Mutating a minibinder against CDP-paratose 2-epimerase

The target was a bacterial CDP-paratose 2-epimerase, with this sequence: MMRLYFEAEVKSPVLDVKKRFNQELFLKLKPPFMSLELERFDGCERGDEVHLKMGLPGFLQNWVSHITDSSQTESAWEFIDEGKELPHPFTYWKHIHRVEKINETSSRISDSINYRCQSPLLEKLLWGPLWLSFSIRPRVYREVFGG

The starting design was: SLKETVEEVIEEIKELGLDAAVEAYSKVLGGVEALEEAEDDEEDEEEKEEELMKAYFKAMQALQEALKEQQ

Modelled complex:
Amino acid sequence: MMRLYFEAEVKSPVLDVKKRFNQELFLKLKPPFMSLELERFDGCERGDEVHLKMGLPGFLQNWVSHITDSSQTESAWEFIDEGKELPHPFTYWKHIHRVEKINETSSRISDSINYRCQSPLLEKLLWGPLWLSFSIRPRVYREVFGG
Amino acid sequence: SLKETVEEVIEEIKELGLDAAVEAYSKVLGGVEALEEAEDDEEDEEEKEEELMKAYFKAMQALQEALKEQQ
């Protein structure tokens, strides 16, 4: 199993960040080298689903994930999306989205990703492209929320 | 790290006898090093990220071709 992790500190409280975790933000987080067609976006609540086609132009593959958990405490908001229908070579996908309080005016946004592929070599082969695809997130978060 | 992951891929490709793909993945490693040098400049970083993804695409194609030649 391979893991990716990204974080950013932003100048917005947790609840203000949560209010803007919406379709508009999701589209801004699109990997810059990929085409993405968003077919369904329910939200970030348990039971919500995201249906998309993503890949190189002309070679889009279906990706369906669903929100398996969503929780809010005074100091943090977290939701977990897991792969429901994954393109080859993926066999497992879990993405923990977390926004936690640093102080009254700032938060830490993090993305924790765990995935498996059909073989360990395929997992290593995809780690670099996946890293590049998600590496824009800290920068986008800082642009949107301040930081 | 990205660099360590690419180095491991290169070693596994060599162990599998897929030497034709080694040169392509060596270019990916060069792209990783260029990206690491650009970390303090957002415009240069974005350019290096795009070049690195193109290098990855070429290297994956080269690996696919090398696998076909072994059949």
């Amino acid at each position: 199993m391979m893991r990716l992790y990204f974080e950013a500190e932003v100048k917005s409280p947790v609840l203000d960040v949560k209010k803007r975790f919406n379709q508009e933000l999701f589209l801004k987080l699109k990997p810059p080298f990929m085409s993405l067609e968003l077919e369904r976006f329910d939200g970030c609540e348990r039971g919500d689903e995201v249906h998309l086609k993503m890949g190189l132009p002309g070679f889009l593959q279906n990706w369906v994930s669903h929100i398996t958990d969503s929780s809010q405490t005074e100091s943090a908001w977290e939701f977990i999306d897991e792969g429901k229908e994954l393109p080859h070579p993926f066999t497992y996908w879990k993405h923990i989205h977390r926004v936690e309080k640093i102080n009254e005016t700032s938060s830490r946004i993090s993305d924790s990703i765990n995935y498996r592929c059909q073989s360990p070599l395929l997992e290593k082969l995809l780690w670099g492209p996946l890293w590049l695809s998600f590496s824009i997130r800290p920068r986008v978060y800082r642009e949107v929320f301040g930081g | 790290s990205l660099k360590e992951t690419v180095e491991e891929v290169i070693e596994e490709i060599k162990e599998l006898g897929l030497d034709a793909a080694v040169e392509a993945y060596s270019k990916v490693l060069g792209g990783v090093e260029a990206l690491e040098e650009a970390e303090d400049d957002e415009e240069d970083e974005e350019e290096k990220e795009e070049e690195l993804m193109k290098a990855y695409f070429k290297a994956m194609q080269a690996l696919q071709e090398a696998l076909k030649e072994q059949q």

All structures and binding effects here are model predictions, and experiments might show something different.

The first variant, L35M+E42F+F57L, was strongly disfavored by the calculation. In the starting design, L35 on helix 2 had grazed target W131 and L132, while on helix 3 E42 lay against target R139 and F57 against target L56. The variant could not be placed reliably on the target, so its new contacts were unknown. Losing an acid beside the arginine or an aromatic ring beside the leucine could each have mattered. The starting sequence remained the working design.

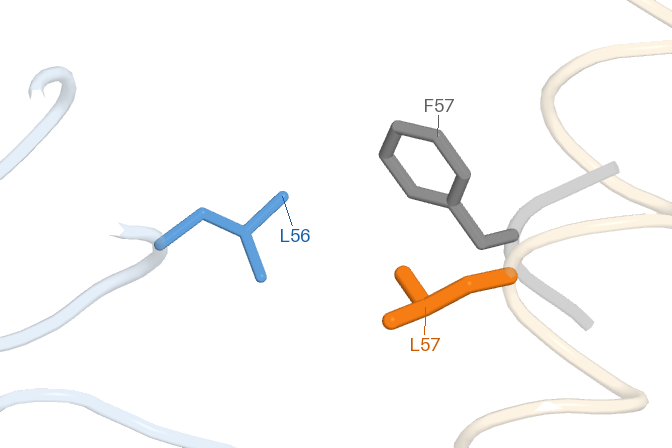
F57L near target L56, with the variant laid onto the earlier design's pose and, as in all close-ups, the old side chain gray, the new one orange and target residues blue. Each close-up shows one of several predicted models, with close polar atoms joined by dashes; the text follows the consensus of the predictions, so the two can differ.

With E46D+M53L+F57M, predicted affinity fell sharply, and the variant was dropped. Binder E46 had formed a salt bridge with target R139, and M53 had rested among target F33, P129 and L132. No dependable complex emerged. A branched leucine may fit that hydrophobic patch less well than a flexible methionine, though the shortened acid and the loss of the F57 ring were also possible causes.

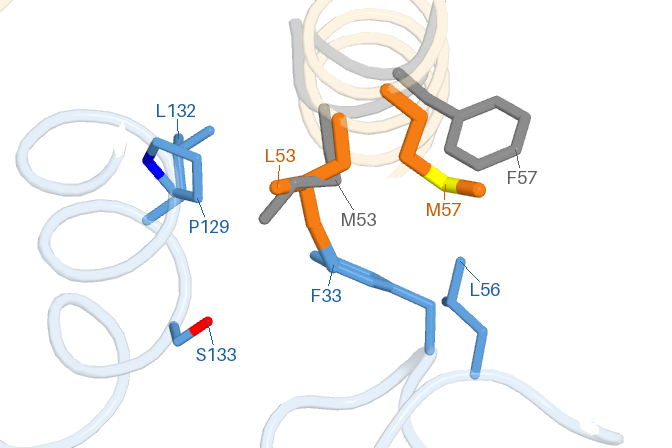
M53L and F57M with target F33, L56, P129, L132 and S133.

E42D+E50D was predicted to be neutral and was not adopted. Both mutations shortened an acid on helix 3. D42 lost the contact E42 had made with target R139, whereas D50 settled against target F33, which E50 had only brushed. Either both changes mattered little or they offset each other.

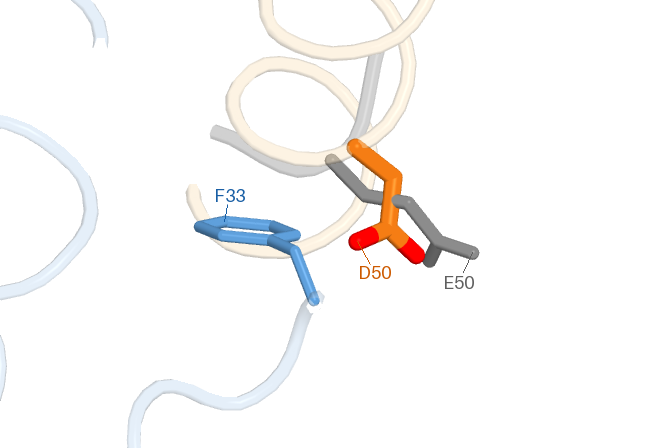
E50D beside target F33.

For V9I+E12K+L35I, the modelled interface deteriorated severely, leaving the working design as it was. On helix 1, V9 had sat against target K124 and L125, and E12 had touched target L121 and formed a salt bridge with K124. The variant's binding position was uncertain. Replacing that acid with lysine would turn attraction into repulsion, a plausible cause, although neither isoleucine was tested alone.

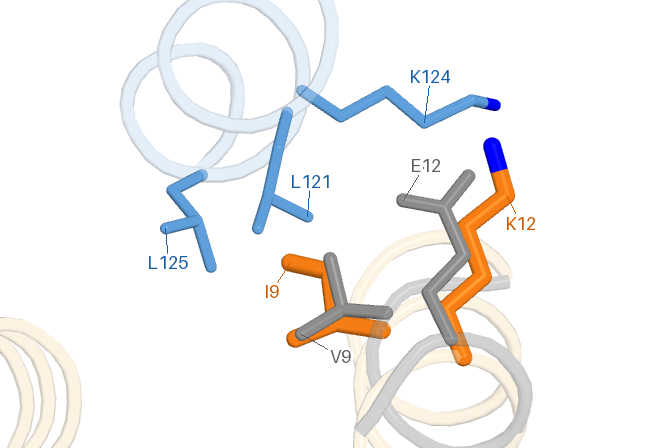
V9I and E12K with target L121, K124 and L125.

L2F+L52F was predicted to be highly deleterious and was discarded. Binder L2, at the start of helix 1, had lain against target W127, G128 and W131, and L52 on helix 3 against target L132. The calculation found no convincing placement for the variant. Both sites stayed hydrophobic, so the bulk or rigidity of a ring at one or both may have been the difficulty.

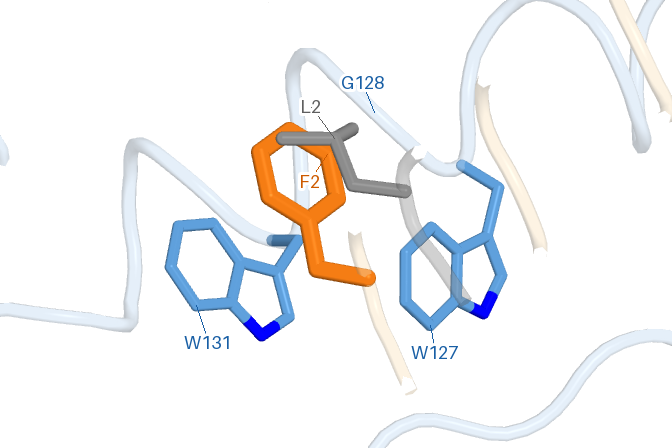
L2F with target W127, G128 and W131.

Predicted affinity fell steeply for E12N+E50W+L52F, which was set aside. Asparagine removed the charge that binder E12 had paired with target K124, tryptophan added a large ring where E50 had skimmed target F33, and phenylalanine again replaced the leucine facing target L132. With no trustworthy complex to inspect, these effects could not be separated, though both variants containing L52F had fared badly.

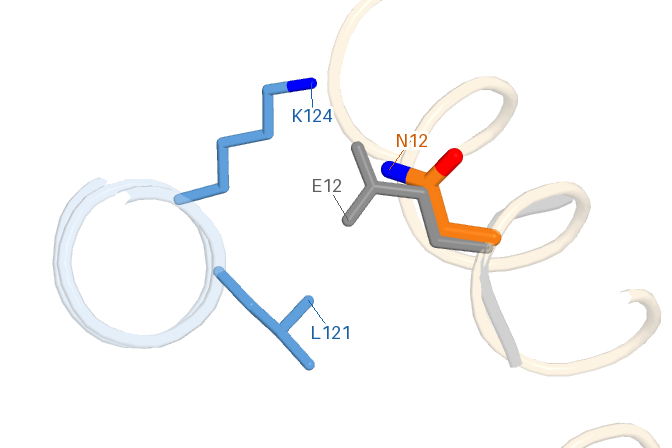
E12N near target L121 and K124, with the variant laid onto the earlier design's pose.

The calculation heavily disfavored T5D+Y56T+L63F, and none of it was kept. Binder T5 had touched target W127, Y56 had covered target G128, P129 and L132, and L63 had met target L125. The new arrangement was unresolved. Glycine and proline offer a shallow surface that suits a flat ring, and threonine probably covered too little of it. A charge beside the target tryptophan may have added to the cost.

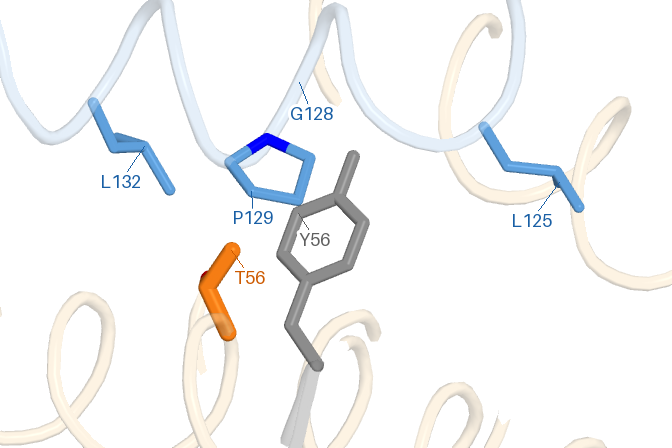
Y56T with target L125, G128, P129 and L132.

E46K+E51A left predicted affinity about unchanged, so the working design stood. Binder K46 gave up the salt bridge from E46 to target R139 and found no lasting partner, while position 51 stayed clear of the target with either side chain. Tolerance of a charge reversal suggested that this salt bridge was dispensable, perhaps because binder E45 and E49 also paired with R139 in the starting design.

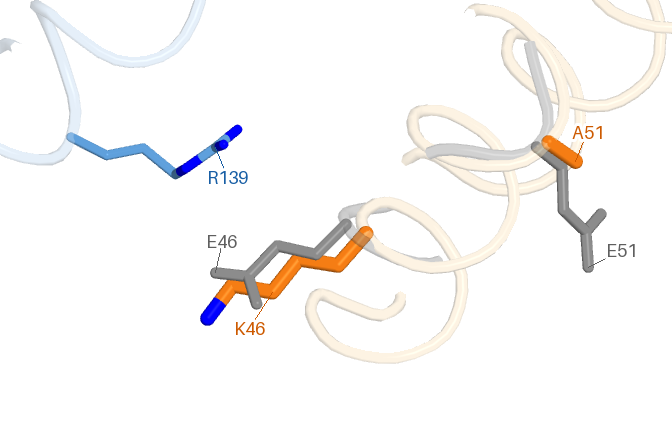
E46K and E51A with target R139.

With T5H+E39L+L63Y, the modelled interface improved. Binder H5 kept the contact with target W127, and also leaned against target K124 and hydrogen-bonded to its backbone. Y63, toward the end of helix 3, reached target L121 as well as L125. Position 39 on helix 2 had no persistent target contact before or after. Elsewhere, binder M60 gained target L126, while L2 lost target G128 and Y56 lost target L132. The added reach at positions 5 and 63 seemed the likeliest explanation, though neither was isolated. All three mutations were carried into the working design.

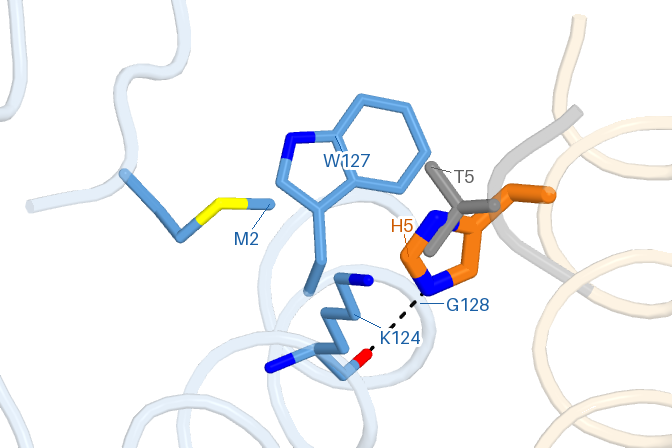
T5H with target M2, K124, W127 and G128.

H5Y+L52M lowered predicted affinity drastically and was rejected. Binder H5 had fitted against target K124 and W127, and L52 against target L132, but the variant had no well-defined position on the target. Tyrosine is longer than histidine and may have been unable to keep the backbone hydrogen bond. The more flexible methionine could also have contributed.

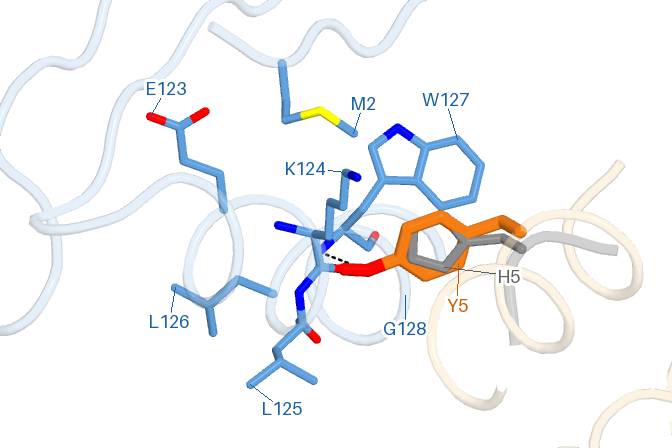
H5Y with target M2 and the stretch from E123 to G128.

E45K+Y56S was strongly disfavored by the calculation and went no further. Lysine put a positive charge where binder E45 had formed a salt bridge with target R139, and serine removed the ring lying over target G128 and P129. The modelled complex was too uncertain to read. The outcome echoed the variant containing Y56T, although repulsion from R139 was an equally available explanation.

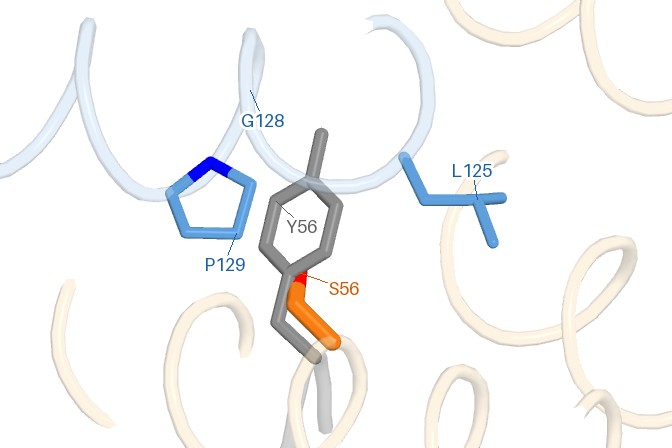
Y56S with target L125, G128 and P129.

For Y25K+Y56H, predicted affinity fell by a wide margin, and both tyrosines were retained. Y25 on helix 2 had rested against target L125, and Y56 over target G128 and P129. No reliable binding mode was found. Lysine would bring a charge to a hydrophobic contact, while histidine, though aromatic, is smaller and more polar than tyrosine and may have covered the shallow patch poorly.

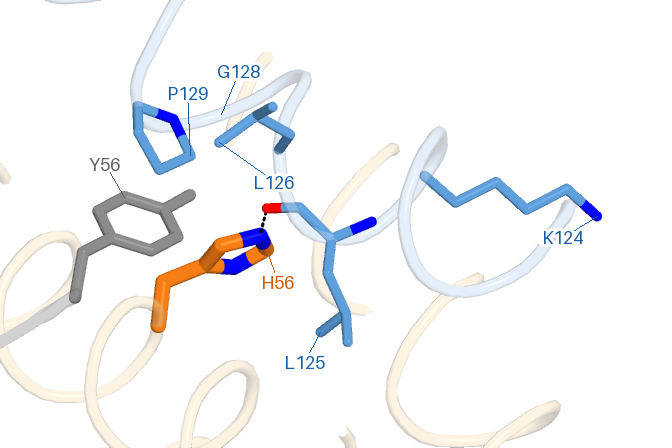
Y56H with target K124, L125, L126, G128 and P129.

E12D+L35V+Y56V was predicted to be severely deleterious and was not kept. Aspartate preserved the charge of binder E12 but had less reach toward target L121 and K124. Valine shortened L35, which only grazed target L132, and also replaced the Y56 ring. Again the variant could not be positioned with any certainty. The result hinted that a small hydrophobic side chain was not enough at position 56, with the other mutations clouding that inference.

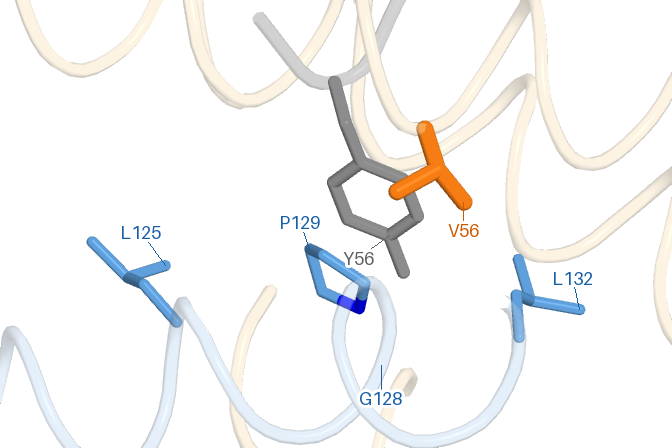
Y56V with target L125, G128, P129 and L132.

The modelled interface deteriorated with H5I+E12L+Y63L, so the working design was unchanged. Binder I5 still touched target W127 but lost K124, including the backbone hydrogen bond that an aliphatic side chain cannot make. L12 kept target L121 without the salt bridge to K124, and L63 kept target L125 without reaching L121. Binder Y25 and M60 also lost their contacts with target L125 and L126, respectively. New contacts from binder L2 to target G128 and E42 to target R139, and a salt bridge from binder E8 to target K124, apparently did not compensate.

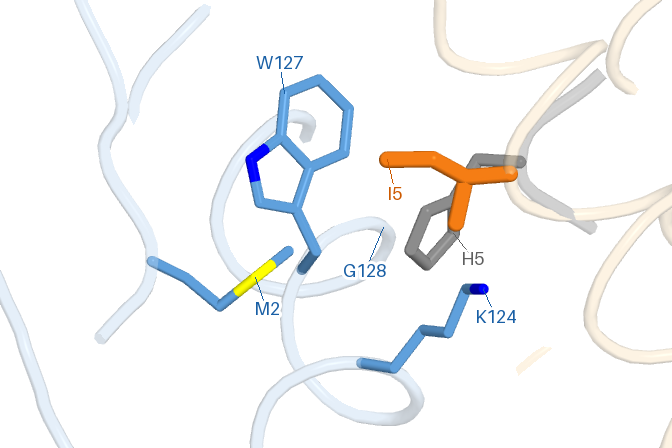
H5I with target M2, K124, W127 and G128.

M53Y+Y63L caused a large fall in predicted affinity and was discarded. Binder Y53 kept target F33 and L132, exchanged P129 for P32, and hydrogen-bonded to the backbones of L132 and S133 and to the S133 side chain. Binder L63 lost target L121 and E49 lost target L132, while L16 gained target L121 and E8 formed a salt bridge with target K124. These contacts did not explain so large a decline. The new hydrogen bonds were no guarantee of a better modelled interface.

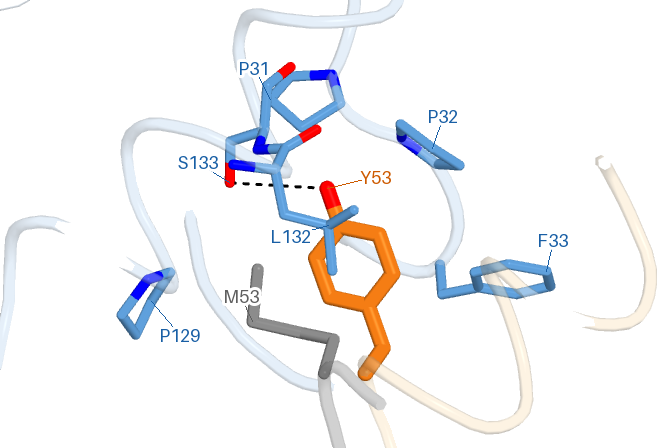
M53Y with target P31, P32, F33, P129, L132 and S133.

With E49Q+M60F, predicted affinity rose sharply. On helix 3, Q49 gave up the salt bridge to target R139, kept target L132 and gained target F33. Where binder M60 had touched only target L126, F60 lay against L122, L125 and L126. Binder M53 also picked up target M34. An uncharged amide probably sat more comfortably than an acid beside hydrophobic residues, and the phenyl ring appeared to fill the leucine cluster better, but their shares of the gain were unknown. Both mutations joined the working design.

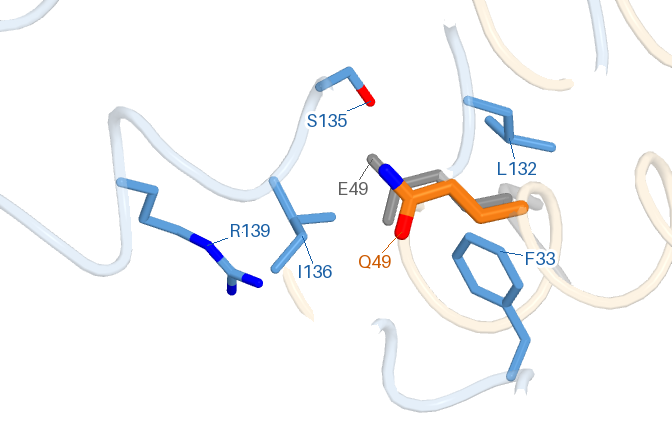
E49Q with target F33, L132, S135, I136 and R139.

L52V+Y56F was predicted to be neutral and was not taken forward. Binder V52 still touched target L132, F56 still covered target G128 and P129, and L2 regained target G128. Set against the variants with threonine, serine, histidine or valine at position 56, this suggested that the six-membered ring mattered and the hydroxyl did not. Position 52 appeared to accept a smaller branched side chain.

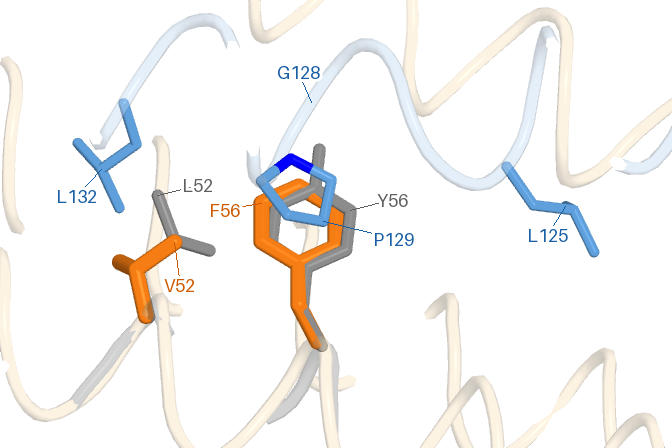
Y56F and L52V with target L125, G128, P129 and L132.

The calculation disfavored L35N+E46A+F57E, and it was not adopted. Binder N35 lost a faint contact with target L132, and A46 only brushed target P32, which E46 had lain against in the working design. F57 had spanned target L56 and F59, whereas E57 reached only L56. Binder M53 also lost target M34, and F60 lost target L126. An acid in place of a ring probably suited this hydrophobic loop poorly, though it was not tested alone.

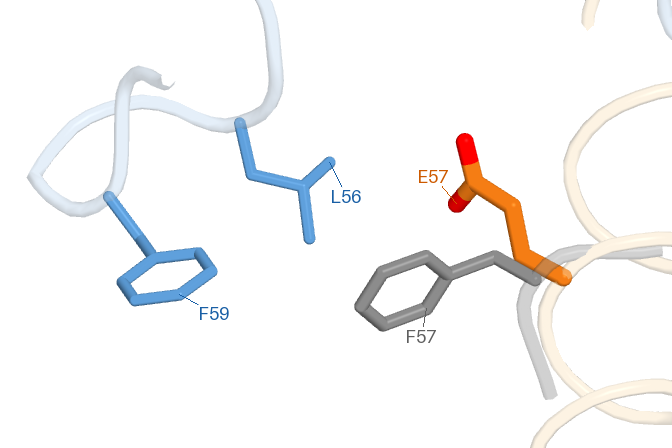
F57E with target L56 and F59.

The best design overall carried T5H+E39L+E49Q+M60F+L63Y. It was strongly favored over the start by the calculation, and its interface was modelled with confidence. Its sequence was: SLKEHVEEVIEEIKELGLDAAVEAYSKVLGGVEALEEALDDEEDEEEKQEELMKAYFKAFQAYQEALKEQQ

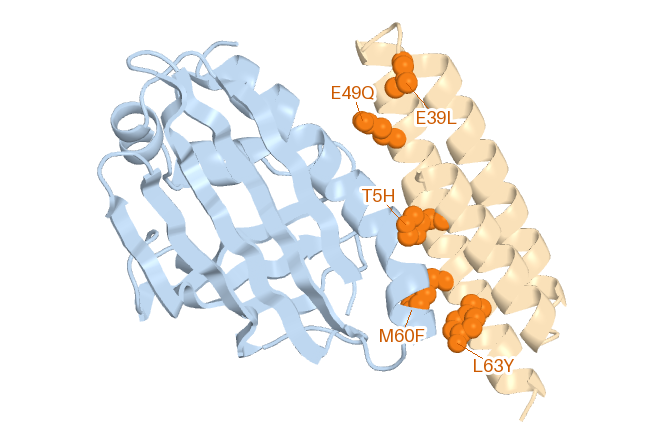
The whole final complex, with the target pale blue, the binder pale orange and side chains that differ from the start as orange spheres.

The predictions favored a largely hydrophobic face on binder helix 3, covering the target from L121 to L132 and its neighboring loops. That meant aromatic rings at positions 60 and 63 against the target leucines, tyrosine or phenylalanine at 56 over target G128 and P129, and phenylalanine at 57 against target L56 and F59. Alongside these, they favored methionine at 53 among target F33, M34, P129 and L132, uncharged glutamine at 49, and leucine or valine at 52.

On the rest of the binder, the favored design had L2 and H5 against target W127, V9 and Y25 against target L125, and a glutamate at 12 paired with target K124. The H5 hydrogen bond was absent from the final model, so its importance remained uncertain. Individual acids near target R139 seemed more negotiable, and the final salt bridge there came from binder E42, which also lay near the like charge of target E143.

The predictions argued against small or strongly polar side chains at binder position 56, losing the ring at 57, replacing E12 or M53, and larger side chains at 2 or 52. Because every variant combined mutations, these preferences were inferences from patterns across variants.